Reading an antibody interface with ComGG, change by change

The target is the competence protein ComGG from Lactococcus: MTAVVDNQKNLNSQKSFLIAQLMAKMTVGMSHDQTNGKIVFNHGRVEYQKTGEKLVISVSLTDGGDYRFKLPLSEKTN

The starting design is an antibody Fv: VH: EVQLEQSGAELMKPGASVKISCKATGYTFTDYFIEWIKQRPGHSLEWIGEIYPGLGLAYYNEKVKGKVTFTADASSNTAYMQLSSLTSEDSAVYYCARYNPNDQYWGQGTTLTVSS VL: DIELTQSPATLSVTPGDSVSLSCRASQSIYGFLHWYQQKSHESPRLLIKYASQLMSGIPSRFSGSGSGTDFTLSINSVETEDFGVYFCQQTWSKQYTFGGGTKLDIK

Modelled complex:
């Protein structure tokens, strides 16, 4: 899993990153057959787009944090 | 059929406040974001922000923080945008739109004129 | 904010011509780019979402391409109803922004 952090804002940055990471992982499962979409969470919103075998994800938290992820569409490990 | 019906044109004095409404029909109001868009004459579109009525979560363009407030009333299926401390820069057409990845619906626009 | 630069500002064509409109982002927005059409005195209409996905009810003569920073809206064989202003929008950043628009005019 690859995570990109644009800015580090304050003492809560580690918590915000973990929340954003969770939202991104949940988005993989919630995307199903959609090639793109926008999902609301209690802590923010997510926009995603499938690119090849990965899901490109933009997370916007209510606290102002902005996080980006590229996650594989399959979570299988062998 | 999805429809967004906006309130009528407003003529306001500088320093006043105005509340523009967007009444939604034909879908579950609380399940979709409502976007607010500004367009001054001869200018491009400007995103003001959005509200998710089901959770009351609002996101604002940073340029309008302190000037704009979004609210939503689930009992009347109506979203509102309030503009305060009006100036001539606020004269524009304001649109509401329903965002959905599969479709998008726009209100007819509300013209606001702030006389200088 | 992510800036979107549209070119040309005005494009004058004869019905039947094929045209391409450009939108360039100041930084990568991946495929989070959307195209709108606005005719005089009308609300904008979403034509293409996520760079290349044609919205329901939009004629197949419209298409979109690109990713990253460079995006193109193409109209194959322009019809008289296509004249108006075209805007691009990005939703990659939490601060959504629009391009300045391209006016498609009759020659």

The site lies mostly on beta strands. It presents the basic side chains K38, R45, R68 and K70, the acidic E47 and D66, and the small hydrophobic V40 and V56. Binder residues are marked HC for heavy chain or LC for light chain, and unmarked residues belong to the target. Numbering runs sequentially along each chain. All structures and binding effects here are model predictions, and experiments might show something different.

In the starting design, HC E35 forms a salt bridge with K38, and HC E50 with both K38 and R45. HC F33 lies against K38, V40 and R45. LC F32 covers E47 to Q49, LC W92 rests on V56 to S58 and R68, and LC T91 and LC Y96 hydrogen bond to E47. Each variant is made from the parent, meaning the best design so far, and is compared with it.

The first variant combines HC Y59K with LC Y50L and is predicted to impair binding. In the parent, HC Y59 lies against R45 and LC Y50 against N36. The variant cannot be placed reliably on the target, so its contacts are unknown. Lysine could bring a positive charge near R45, and leucine lacks tyrosine's flat ring and hydroxyl. Either might be responsible, and neither is kept.

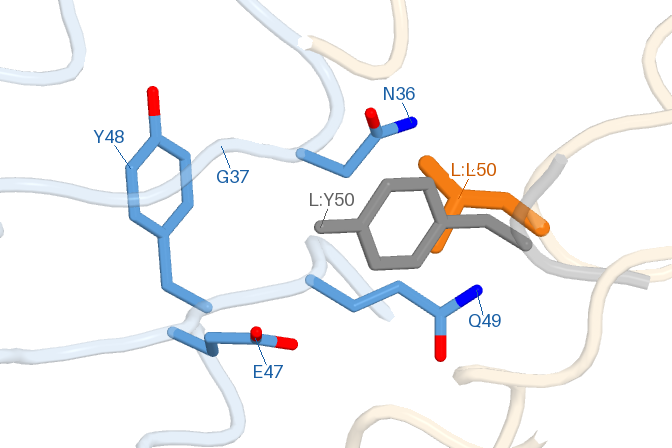
LC Y50L, overlaid on the parent's pose near target N36, E47 and Q49, with the old side chain gray, the new one orange and target residues blue. These views use one predicted model apiece and draw its polar contacts as dashes; the text goes by what most predictions agree on, which may be fewer bonds.

LC Y30E, in CDR-L1, is predicted to boost binding greatly. The tyrosine rests on V56 and K70, whereas glutamate keeps the V56 contact and forms a salt bridge with K70. Pairing the lysine with an opposite charge is the likely source of the gain. Elsewhere, LC K94 picks up contacts with S60 and the L61 backbone, while LC W92 loses I57 and LC Y96 loses its hydrogen bond to R45. This variant becomes the parent.

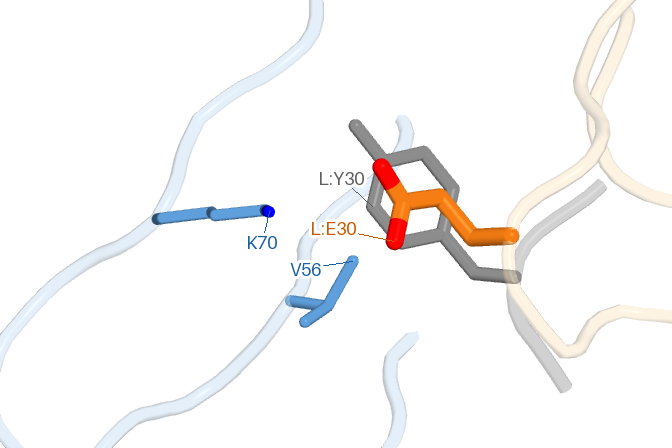
LC Y30E with target V56 and K70.

Together, HC Y52W and LC W92E are predicted to be strongly deleterious. The parent's HC Y52 sits on V40, and its LC W92 spreads over V56, S58 and R68. No dependable pose emerges for the variant. Glutamate might seem a good partner for R68, but it gives up a broad aromatic surface, and tryptophan may be too bulky beside V40. The two effects cannot be separated, and the parent stays.

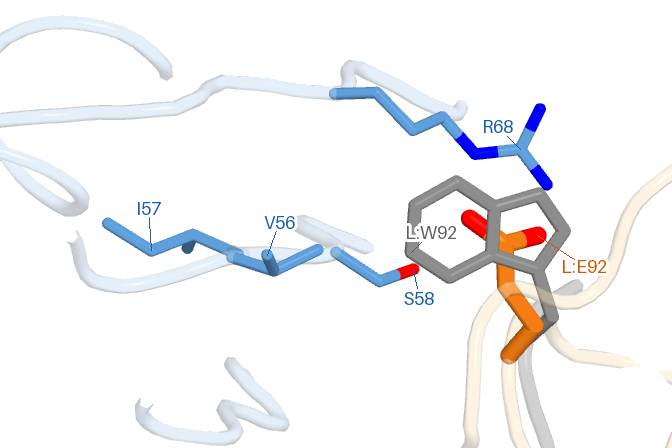
LC W92E, superimposed on the parent's pose, with target V56, I57, S58 and R68.

LC S93G, in CDR-L3, is predicted to be neutral. Serine only grazes D66 and R68, and glycine only grazes R45 and R68, although LC Y96 regains its hydrogen bond to R45. The serine side chain apparently contributes little. The parent is retained.

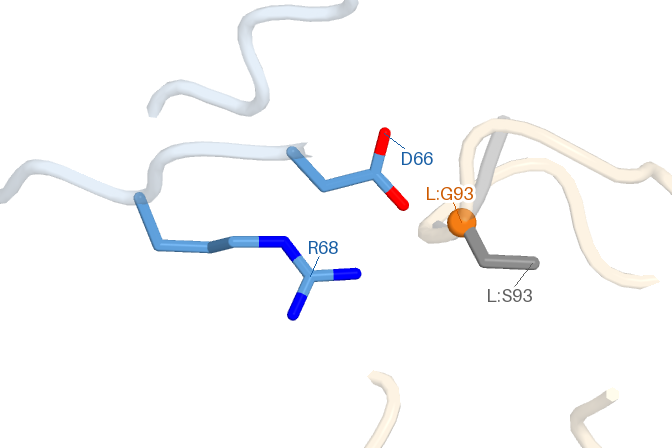
LC S93G beside target D66 and R68.

The pair HC L57M and LC G31S is predicted to improve binding. In CDR-H2, leucine makes only glancing contact with V40, F41, N42 and T62, while methionine settles against V40, G44 and T62. Its longer, flexible side chain plausibly fits this patch better. LC position 31 just brushes Q49 both before and after. The contacts point toward methionine, but neither change is tested alone, and both pass into the new parent.

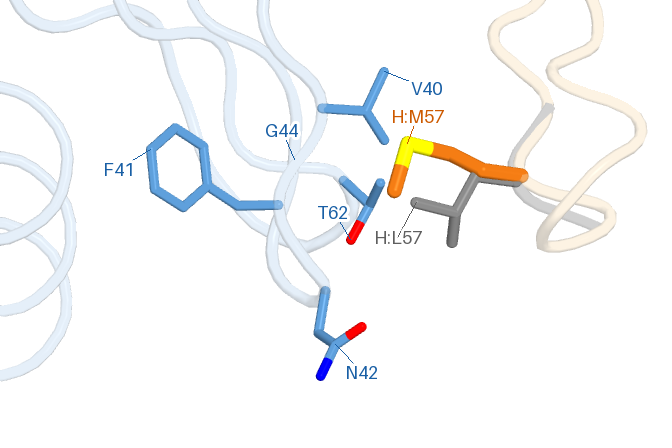
HC L57M among target V40, F41, N42, G44 and T62.

For LC S31R, the prediction is diminished binding. Arginine lies against Q49, which serine scarcely reaches. However, HC Y59 loses its contact with T62, and LC K94 loses hydrogen bonds to the L61 and T62 backbone. The larger residue may shift the whole antibody a little, so that a local gain costs contacts across the site. Serine stays.

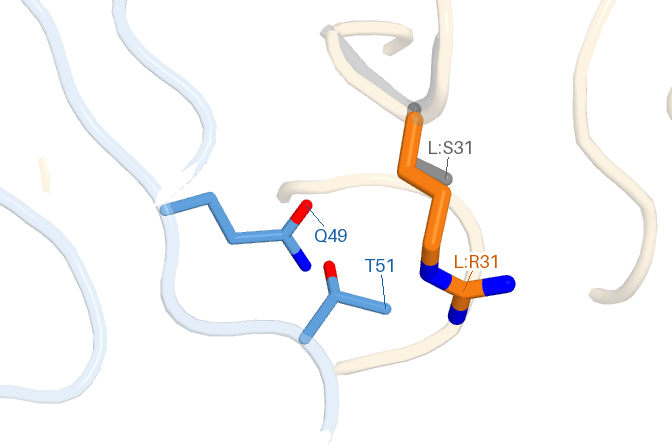
LC S31R near target Q49 and T51.

Combining LC F32I with LC S93N is predicted to impair binding severely. In the parent, the LC F32 ring covers E47, Y48, Q49 and V56, while LC S93 sits at the fringe of the contact. The variant has no trustworthy pose. Branched isoleucine may be a poor substitute for a flat ring on a strand surface, though asparagine could also be at fault. Both are discarded.

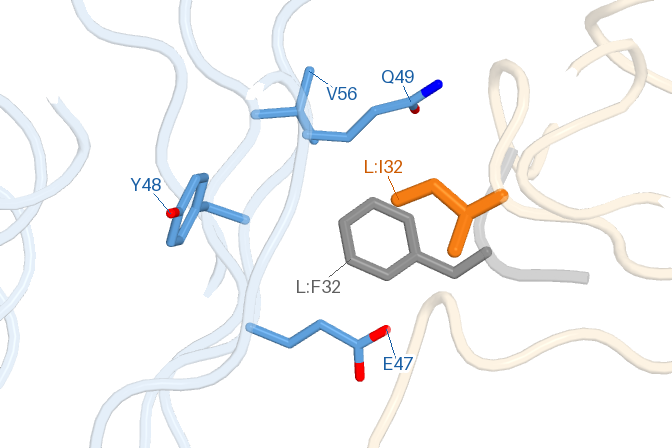
LC F32I with target E47, Y48, Q49 and V56.

LC Q53N with LC S93K is predicted to be highly deleterious. Glutamine hydrogen bonds to N36, and the shorter asparagine hardly reaches it. The new lysine presses against R68, bringing positive charges together, and LC K94 now lies near the similarly charged R45. HC M57 also loses V40, and HC Y59 loses T62 and the R45 backbone. Repulsion and the missing hydrogen bond could both matter, and the parent is unchanged.

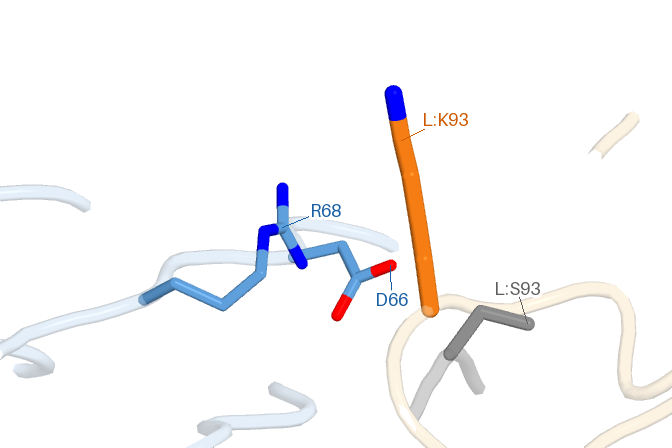
LC S93K beside target D66 and R68.

A variant carrying HC F33D and LC Y50N is predicted to diminish binding sharply. HC F33 normally lies across K38, V40 and R45. In this parent, LC Y50 contacts N36, E47 and Q49 and hydrogen bonds to E47. With both rings replaced by short polar groups, no reliable pose is found. Any attraction between aspartate and the basic residues seems insufficient to offset the combined loss of packing. Neither change is adopted.

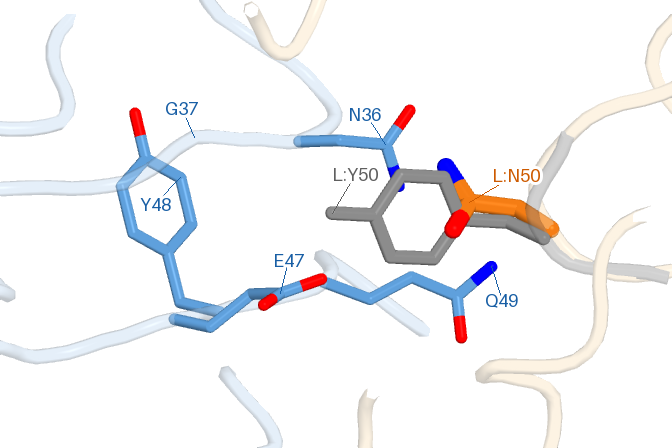
LC Y50N, overlaid on the parent's pose, with target N36, E47 and Q49.

HC E50D together with LC S93R is predicted to impair binding greatly. Glutamate bridges to both K38 and R45, but aspartate, one carbon shorter, reaches only R45. The introduced arginine lies against R68, again pairing like charges. HC M57 loses V40, and the backbones of LC W92 and LC K94 lose hydrogen bonds to R68 and R45, respectively. Each change offers a plausible cause, and the parent stands.

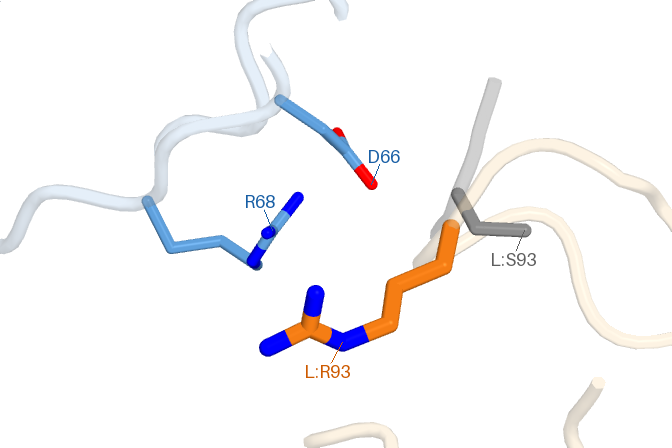
LC S93R beside target D66 and R68.

The changes LC S31D and LC S93T are jointly predicted to be very deleterious. Both serines make only marginal contact in the parent, and the variant cannot be positioned with confidence, so the contacts do not explain the result. Aspartate adds a charge next to LC E30, and threonine adds a branch close to the CDR-L3 backbone, either of which might disturb a loop. Both serines remain.

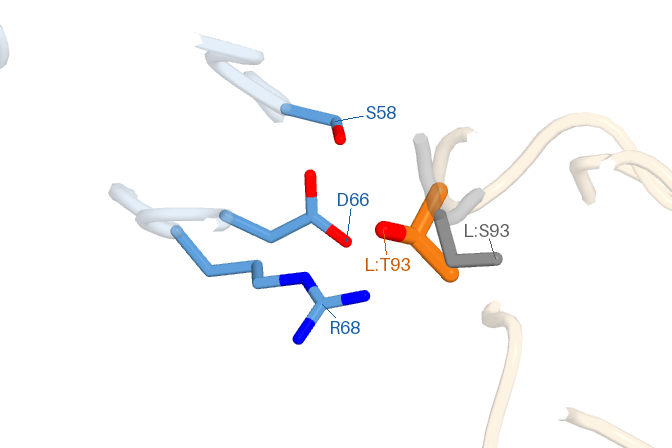
LC S93T, superimposed on the parent's pose, with target S58, D66 and R68.

On its own, LC S93V is predicted to diminish binding strongly. Like serine, valine only skims D66 and R68. Yet the backbone of neighbouring LC W92 loses its hydrogen bond to R68, and HC Y59 loses T62 and the R45 backbone. Since valine is uncharged, repulsion cannot be the whole story at this position. Limited room or a constrained loop shape would fit all the substitutions tried here. The change is dropped.

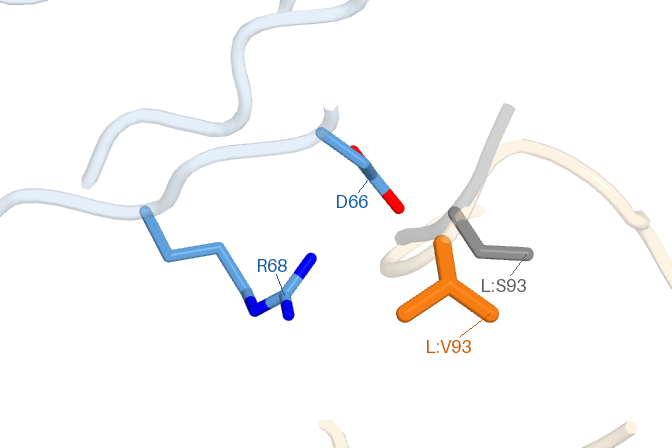
LC S93V beside target D66 and R68.

For HC F33Y with HC Y52R, a large impairment of binding is predicted. Both parent rings touch V40, and HC F33 also contacts K38 and R45. The variant yields no credible pose. The added hydroxyl may crowd this patch, or arginine may be unwelcome near its positive charges, but the pair does not tell us which. The parent is kept.

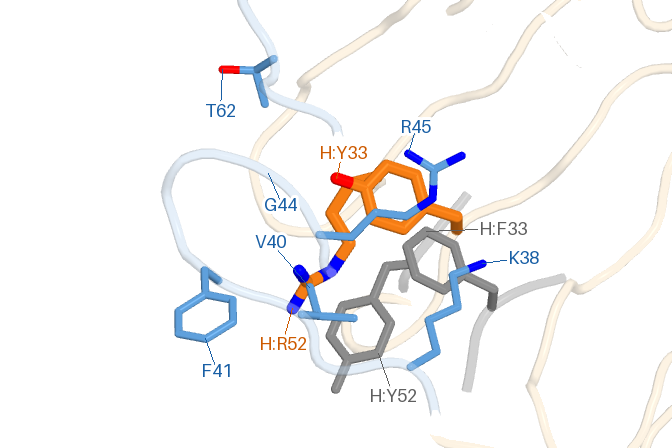
HC F33Y and HC Y52R around target K38, V40 and R45.

LC S93G paired with LC K94R is predicted to be beneficial. Glycine, like serine, makes little contact. The parent's lysine touches S60 and hydrogen bonds to the backbone of L61, T62 and G64. Arginine bonds to the backbone of L61, G64 and G65, lies against G64 and D66, and forms a salt bridge with D66, while HC Y59 loses T62. Arginine's broad guanidinium group suits a cluster of backbone oxygens beside an acid. Because LC S93G alone is predicted to be neutral in an earlier parent, arginine probably supplies the gain, though glycine may help accommodate it. Both are carried forward.

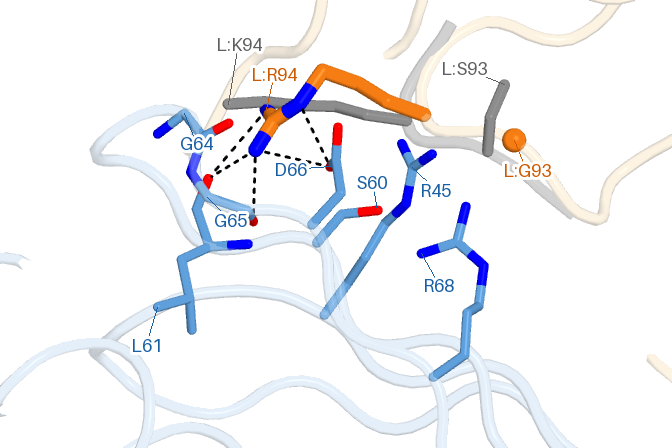
LC K94R and LC S93G with target R45, L61, G64, G65, D66 and R68.

LC T91H with LC W92S is predicted to impair binding. Histidine preserves threonine's hydrogen bond to E47 and adds packing there. Serine keeps the backbone bond to S58 and hydrogen bonds to R68, but gives up tryptophan's packing on V56, I57, S58 and R68. New contacts appear elsewhere: LC E30 bridges to R68, LC F32 touches S58, and HC E50 lies against R45. These may fail to compensate for the lost ring, although histidine could share the blame. The parent is retained.

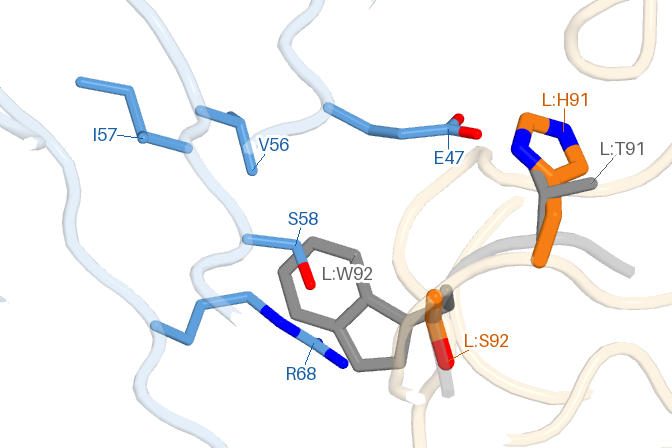
LC W92S and LC T91H with target E47, V56, I57, S58 and R68.

The best design overall carries HC L57M and LC Y30E, G31S, S93G and K94R. It has a confidently modelled interface and is predicted to bind far better than the start: VH: EVQLEQSGAELMKPGASVKISCKATGYTFTDYFIEWIKQRPGHSLEWIGEIYPGLGMAYYNEKVKGKVTFTADASSNTAYMQLSSLTSEDSAVYYCARYNPNDQYWGQGTTLTVSS VL: DIELTQSPATLSVTPGDSVSLSCRASQSIESFLHWYQQKSHESPRLLIKYASQLMSGIPSRFSGSGSGTDFTLSINSVETEDFGVYFCQQTWGRQYTFGGGTKLDIK

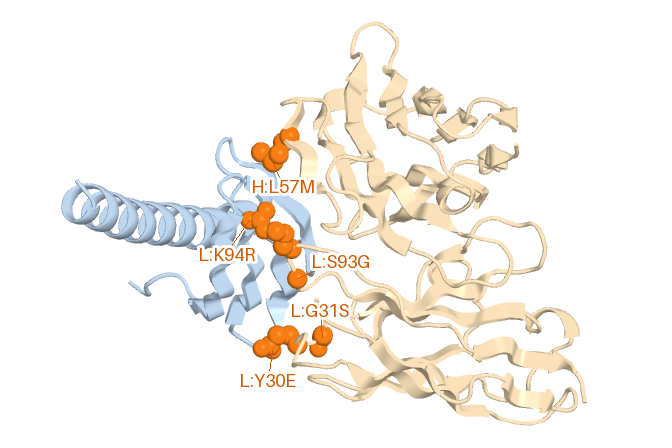
The whole final complex, with the target pale blue, the binder pale orange and the side chains that differ from the start as orange spheres.

For this target, the predictions favor charges matched to particular partners: glutamate at LC 30 for K70, glutamates at HC 35 and HC 50 for K38 and R45, and arginine at LC 94 for D66 and the nearby backbone. They also favor retaining the aromatic residues HC F33, HC Y52, HC Y59, LC F32, LC Y50 and LC W92 against the strands, although these are only ever changed in pairs with another substitution. Methionine at HC 57 fits beside V40 and T62, while LC Q53 supplies a hydrogen bond to N36, and LC T91 and LC Y96 to E47.

The predictions favor small residues at the margins, with serine at LC 31 and glycine or serine at LC 93. They argue against arginine at LC 31 and valine at LC 93 and, more tentatively, against placing positive charge beside R68, shortening side chains that reach polar partners, or trading rings for small polar groups.